# Designing a minibinder against the methyltransferase RsmD

The target is RsmD from a Bacillota bacterium, an enzyme that methylates a guanine in 16S ribosomal RNA. The binding site lies toward its C-terminus, across helices and loops that mix hydrophobic and charged side chains.

Target sequence: MRRYWLMRIIGGSQRHRMIKLPTVRETRATRDAVREAIFSALGSLVTDKVVLDLFAGSGAFGLEALSRGARLSIMSDHNDRCIATINENLQTLKFENGIVWHLDYLKALKRIKTENLMVDIVFLDPPYLDNLCEPVIAMLFKDNLLTEHGIIITETQKPIMIDELMFSKVRYYKYGITRVTIMWR

Starting binder sequence: DDDDDPVRLFYALLAILIVAVKDGLSPEDLRRRLRKLLREAISEDGFSERTVRRVLRAAARRARRQ

The helical part of the site includes Glu134, Ala138, Phe141, Lys142 and Met166, while the loops supply Asn131 and the stretch from Lys158 to Asp163. The binder has 66 residues in three helices, so every residue numbered above 66 belongs to the target.

All structures and binding effects here come from computation, not experiment. Each design mutates the baseline, the best sequence so far, and is compared with it.

## Design 1

Problem: What happens when Asp2→Glu and Asp5→Asn, in the binder's opening loop, accompany Arg8→Val in helix 1?

Solution: The combination is predicted to be strongly deleterious, and the baseline stands. Asp2 has no steady contact, but Asp5 hydrogen-bonds to the target's Asn131, and Arg8 forms a salt bridge with Glu134 and a hydrogen bond to the Pro159 backbone. Valine can form neither of arginine's bonds. The mutant has no reliable placement, though the blame cannot be divided among its mutations.

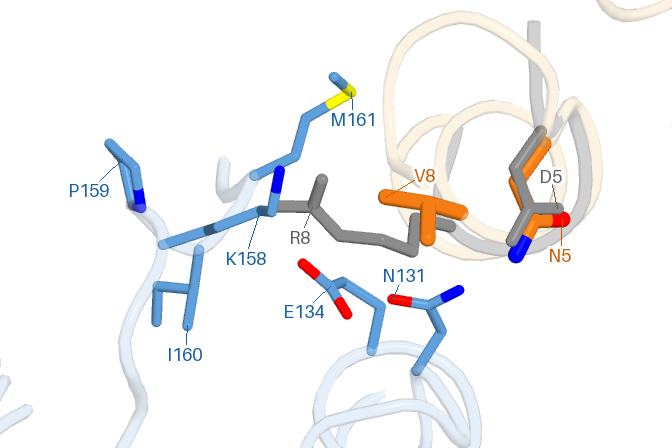
Arg8→Val and Asp5→Asn near Asn131, Glu134 and Pro159, with old side chains gray, new ones orange and target residues blue. Throughout, dashed lines are the polar contacts of just the one model drawn; some don't hold up in repeat predictions, and the text doesn't count them.

## Design 2

Problem: How does Arg8→Asp fare alone?

Solution: It brings a large predicted loss and is discarded. Arg8 lies close to the target's like-charged Lys158, so an acid might seem attractive, yet no dependable complex emerges. Aspartate probably repels Glu134 and is too short to reproduce arginine's packing against Asn131 and Met161.

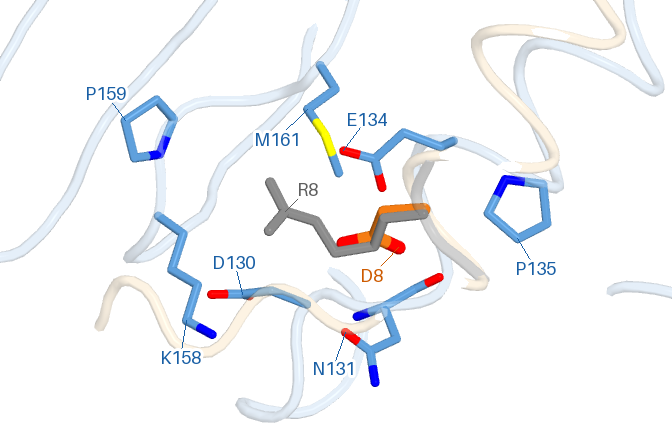
Arg8→Asp laid onto the baseline pose, near Glu134, Lys158 and Met161.

## Design 3

Problem: What does Leu9→Val do in helix 1?

Solution: It is predicted to impair binding severely, so leucine stays. Leu9 packs against the target's Met161, whereas the valine mutant cannot be docked with confidence. Valine remains hydrophobic but may lack the necessary reach.

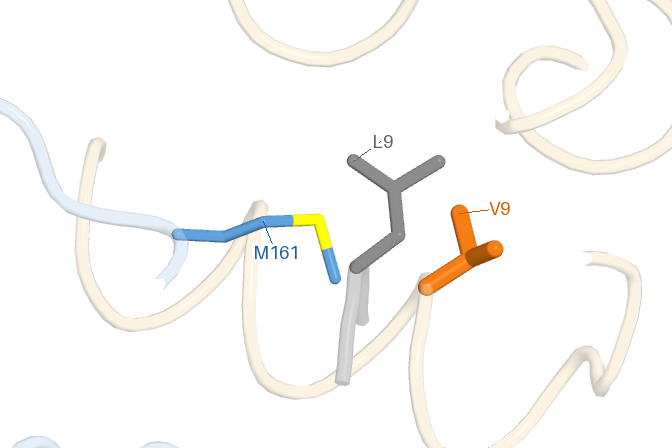
Leu9→Val superimposed on the baseline pose, beside Met161.

## Design 4

Problem: What follows from Ile16→Lys, farther along helix 1?

Solution: This design underperforms badly in silico and is dropped. Ile16 rests against the target's Asp163, which lysine could in principle pair with, but the mutant's position is uncertain. Snug packing may matter more here than an opposite charge.

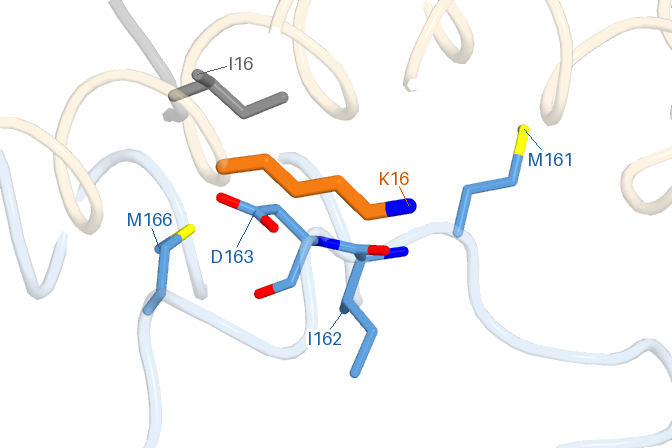
Ile16→Lys placed on the baseline pose, near Met161, Asp163 and Met166.

## Design 5

Problem: What is the effect of Val19→Leu in helix 1 with Arg35→Glu in helix 2?

Solution: The pair is predicted to be beneficial and enters the baseline. Leucine touches the same hydrophobic target residues as valine, Phe141 and Met166, while position 35 has no lasting contact before or after. With the partners unchanged, the contacts do not reveal which mutation helps.

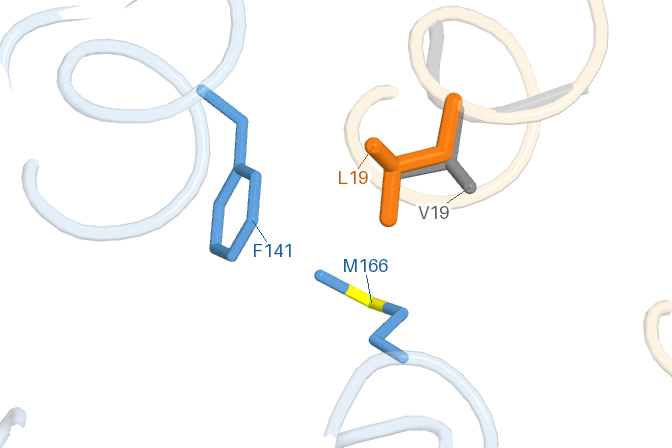
Val19→Leu beside Phe141 and Met166.

## Design 6

Problem: How does the binder respond to Asp5→Thr in the opening loop and Ala12→Leu in helix 1?

Solution: The predicted loss is large, and neither is kept. Asp5 hydrogen-bonds to the target's Asn131, and Ala12 sits against Met161; the mutant yields no convincing pose. Leucine may crowd a space that suits a methyl group, although the change at position 5 could also be responsible.

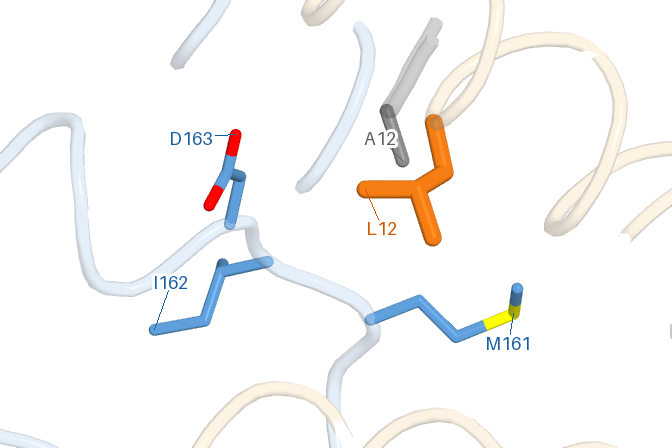
Ala12→Leu near Met161, Ile162 and Asp163.

## Design 7

Problem: What does Asp45→His do at the end of helix 2?

Solution: It is predicted to improve binding greatly, and the baseline adopts it. Aspartate packs only on the target's Met161, while histidine also reaches Pro159. A largely neutral ring plausibly suits these nonpolar neighbours better than a carboxylate. Elsewhere, the binder's Asp4 gains a salt bridge with Lys158, which may contribute.

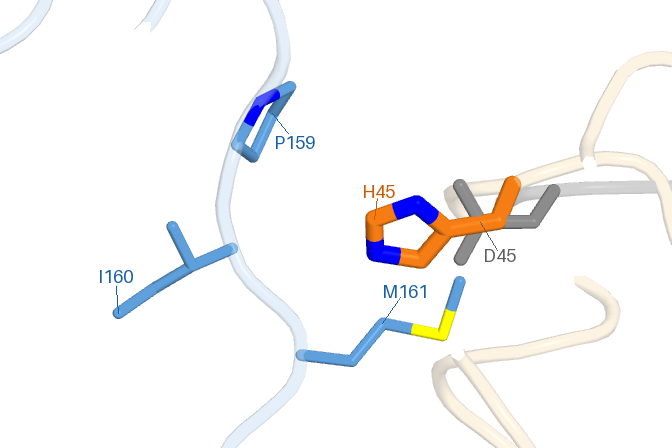
Asp45→His next to Pro159, Ile160 and Met161.

## Design 8

Problem: What results from pairing Asp4→Tyr in the opening loop with Arg8→Val?

Solution: The pair is predicted to be highly deleterious and is rejected. Tyr4 packs on the target's Lys158 and Met161 and hydrogen-bonds to the Pro159 backbone, as Arg8 did. Val8 still touches Asn131, Glu134 and Met161. However, the salt bridges to Lys158 and Glu134 disappear, suggesting that packing does not compensate for these charge pairs.

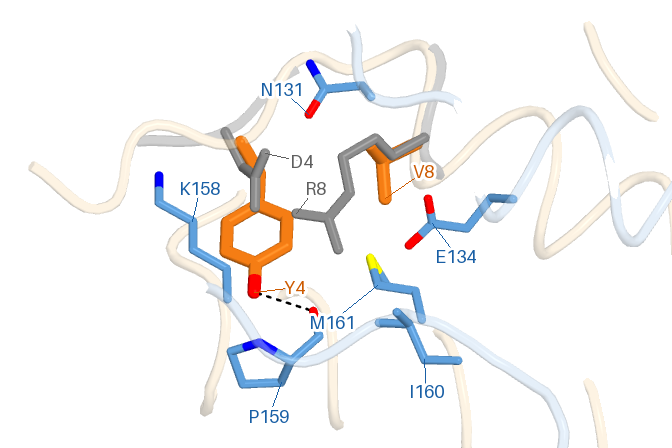
Arg8→Val and Asp4→Tyr near Glu134, Lys158, Pro159 and Met161.

## Design 9

Problem: How does Arg62→Glu in helix 3 affect the design?

Solution: The mutant underperforms in silico, so arginine remains. Neither side chain holds a steady contact with the target, leaving the loss unexplained by the interface. An effect on the binder's own helix or overall charge is possible.

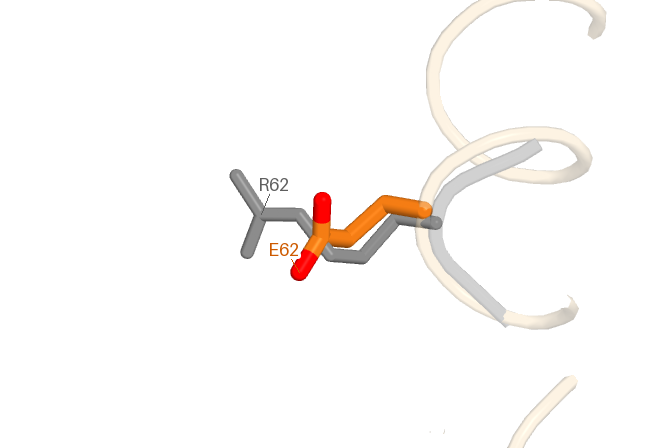
Arg62→Glu, with no target residue close enough to be drawn.

## Design 10

Problem: What comes of Leu37→Met in helix 2?

Solution: The mutation is predicted to be neutral, and the baseline is unchanged. Leucine only grazes the target's Met161 and Ile162, while flexible methionine packs against both and against Asp163. Meanwhile, the binder's Arg33 loses its packing on Asp163, so the changes may cancel.

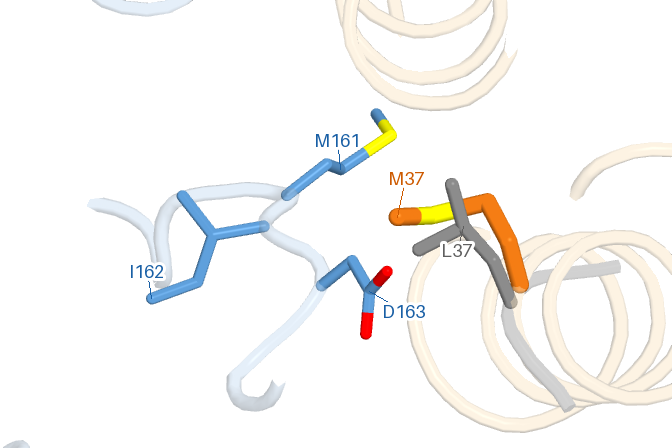
Leu37→Met alongside Met161, Ile162 and Asp163.

## Design 11

Problem: How do Leu19→Trp and His45→Leu perform together?

Solution: They are predicted to impair binding sharply and are set aside. Trp19 retains the target's Phe141 and Met166, and the binder's Ile18 newly touches Phe141, but Leu45 keeps only Met161 and loses Pro159. Excess bulk at 19 or the missing ring at 45 could account for the result.

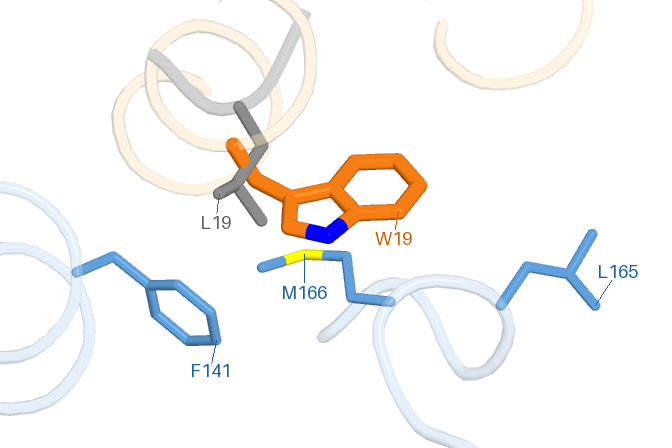
Leu19→Trp near Phe141, Leu165 and Met166.

## Design 12

Problem: What happens with Ala12→Lys and Ile16→Met in helix 1, plus Glu40→Asp in helix 2?

Solution: A large predicted loss leaves the baseline in place. Originally, Ala12 meets the target's Met161, Ile16 meets Asp163, and Glu40 brushes Ile162. The mutant finds no trustworthy arrangement. As in design 6, a larger residue at 12 may not fit, but neither design isolates that change.

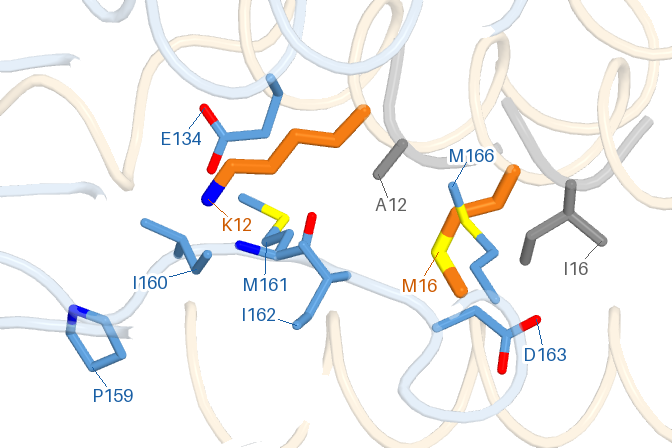
Ala12→Lys and Ile16→Met overlaid on the baseline pose, near Met161, Ile162 and Asp163.

## Design 13

Problem: What is the effect of Arg8→Tyr in helix 1 together with Arg33→Tyr in helix 2?

Solution: This design falls far below the baseline in silico and is abandoned. The arginines form salt bridges with the target's Glu134 and Asp163, respectively. Uncharged tyrosine cannot replace these, which may explain why the binding pose becomes uncertain.

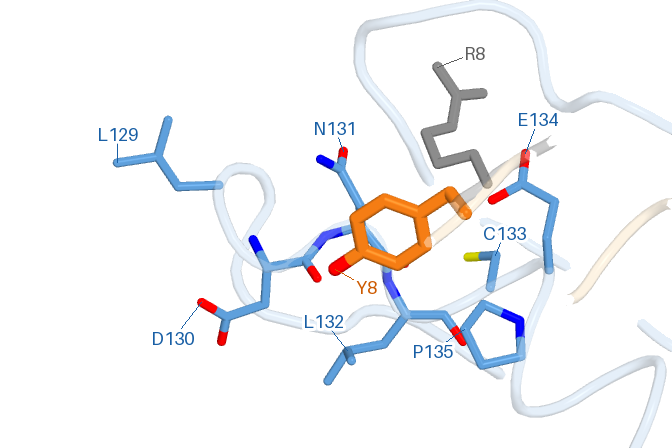
Arg8→Tyr set on the baseline pose, near Asn131, Glu134 and Pro135.

## Design 14

Problem: How does Leu19→Val fare with Lys36→Arg and Leu37→Met in helix 2?

Solution: The combination outperforms the baseline in silico, and all three mutations carry forward. Val19 keeps the target's Phe141 and Met166, Arg36 lightly touches Glu164 where lysine had no steady partner, and Met37 packs along Met161, Ile162 and Asp163. Since Met37 alone was neutral and position 19 simply reverts, the gain may depend on the combination.

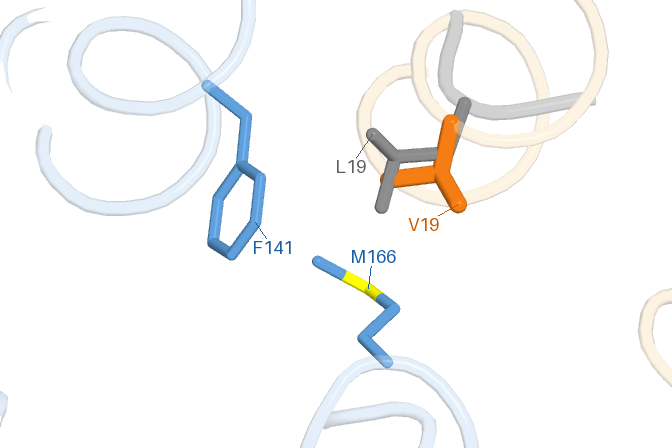
Leu19→Val against Phe141 and Met166.

## Design 15

Problem: What do Tyr11→Gly in helix 1 and His45→Phe do?

Solution: Together they are predicted to be deleterious, and both are dropped. Tyr11 covers the target's Glu134, Pro135 and Ala138, which glycine hardly reaches. Phe45 packs on Pro159 and Met161, where histidine in this baseline touches only Met161. The binder's Leu14 and Lys22 also gain packing on Ala138 and Lys142, respectively. Losing tyrosine's broad surface for helix-weakening glycine is the likelier cause, though it is not isolated.

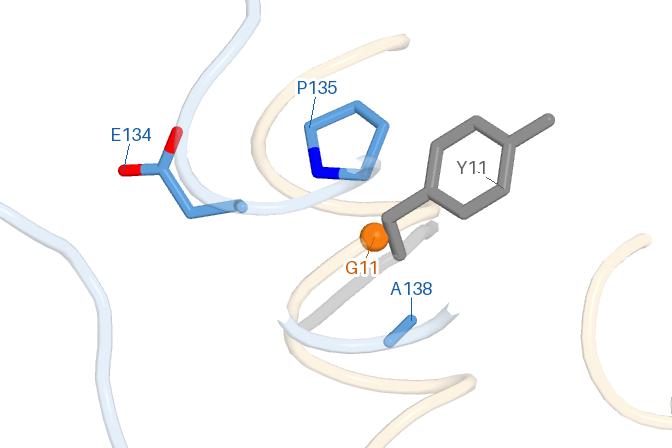
Tyr11→Gly opposite Glu134, Pro135 and Ala138.

## Design 16

Problem: What follows from Leu9→Ala?

Solution: Binding is predicted to be greatly impaired, and leucine is retained. Leu9 again packs on the target's Met161, while the alanine mutant has no well-defined placement. Alanine favors helices, so this result and design 3 together point to insufficient side-chain length.

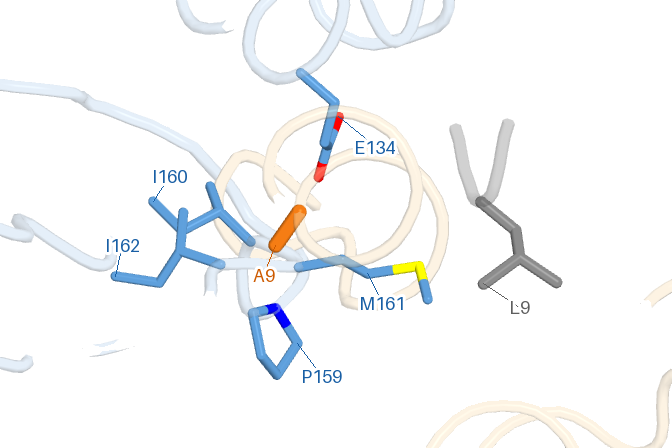
Leu9→Ala mapped onto the baseline pose, near Pro159, Ile160 and Met161.

## Design 17

Problem: How does the binder fare with Ile18→Trp, Val19→Lys and Met37→Trp?

Solution: The predicted loss is severe, and none is adopted. Trp18 keeps the target's Lys142 but trades Phe141 for Ala138. Lys19 brings a charge to hydrophobic Phe141 and Met166. Trp37 hydrogen-bonds to the Ile162 backbone but loses Met161. The binder's Lys22 also loses its hydrogen bonds to the backbone of Phe141 and Lys142. Added bulk and misplaced charge may both contribute.

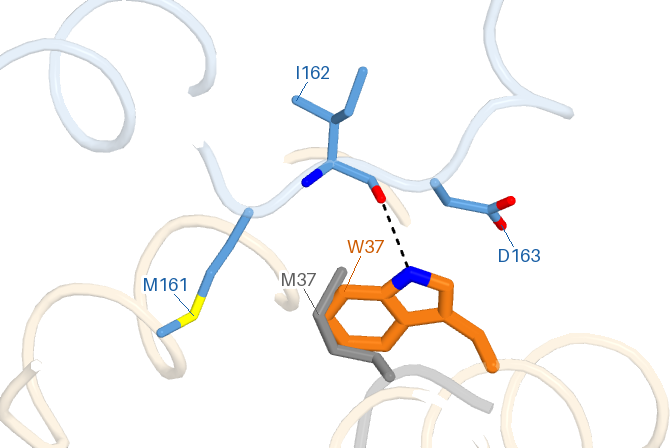
Met37→Trp near Met161, Ile162 and Asp163.

## Design 18

Problem: What does Arg33→Tyr do on its own?

Solution: It is predicted to be strongly deleterious, so arginine stays. Arg33 packs on the target's Asp163 and Leu165 and forms a salt bridge with Asp163. With tyrosine, no credible complex is obtained, suggesting that a ring cannot substitute for this long, positive side chain.

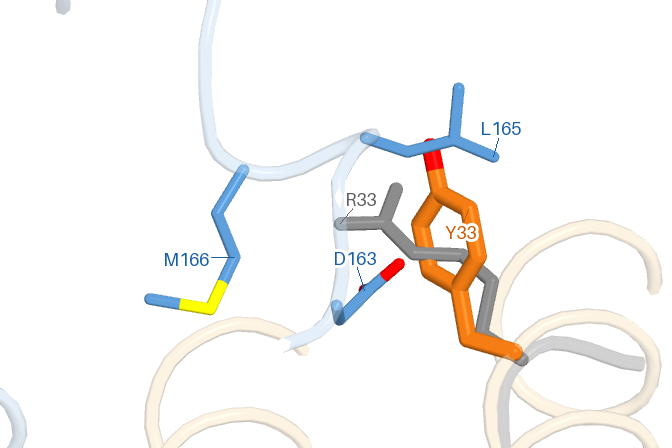
Arg33→Tyr laid over the baseline pose, near Asp163, Leu165 and Met166.

## What this target wants from a binder

Design 14 is the best overall, with a confidently modelled interface and a large predicted gain over the start. It carries Arg35→Glu, Lys36→Arg, Leu37→Met and Asp45→His.

Final binder sequence: DDDDDPVRLFYALLAILIVAVKDGLSPEDLRRRLERMLREAISEHGFSERTVRRVLRAAARRARRQ

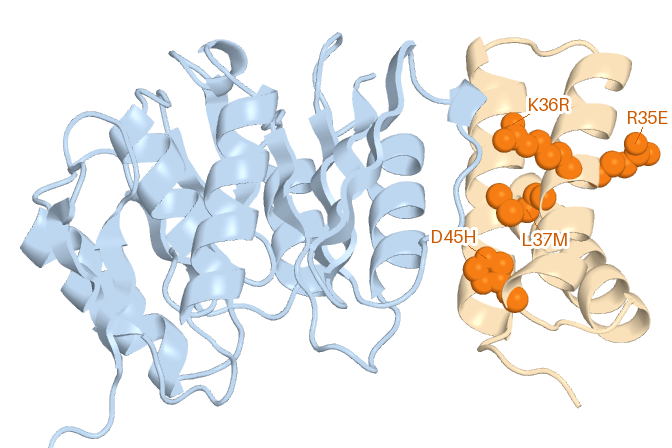
The final complex, with the target pale blue, the binder pale orange and side chains that differ from the start as orange spheres.

The predictions favor close packing around the target's Met161, supplied by the binder's Leu9, Ala12, Met37, His45 and Phe47. Position 9 appears to need leucine's reach, and histidine clearly beats aspartate at 45. They also favor arginines at 8 and 33, paired with the target's Glu134 and Asp163, while Asp4 complements Lys158.

Along helix 1, the favored pattern is a broad aromatic at 11 over the target's Pro135, isoleucine at 16 against Asp163, and valine or leucine at 19 against Phe141 and Met166. Ile18 and Lys22 complete the contact with Phe141 and Lys142.

The predictions argue against replacing either salt-bridging arginine, shortening Leu9, placing lysine at 16 or reversing the charge at 62. More tentatively, because these changes come only in combinations, they disfavor enlarging Ala12, removing the ring at 11, lysine at 19, and tryptophan at 18, 19 or 37.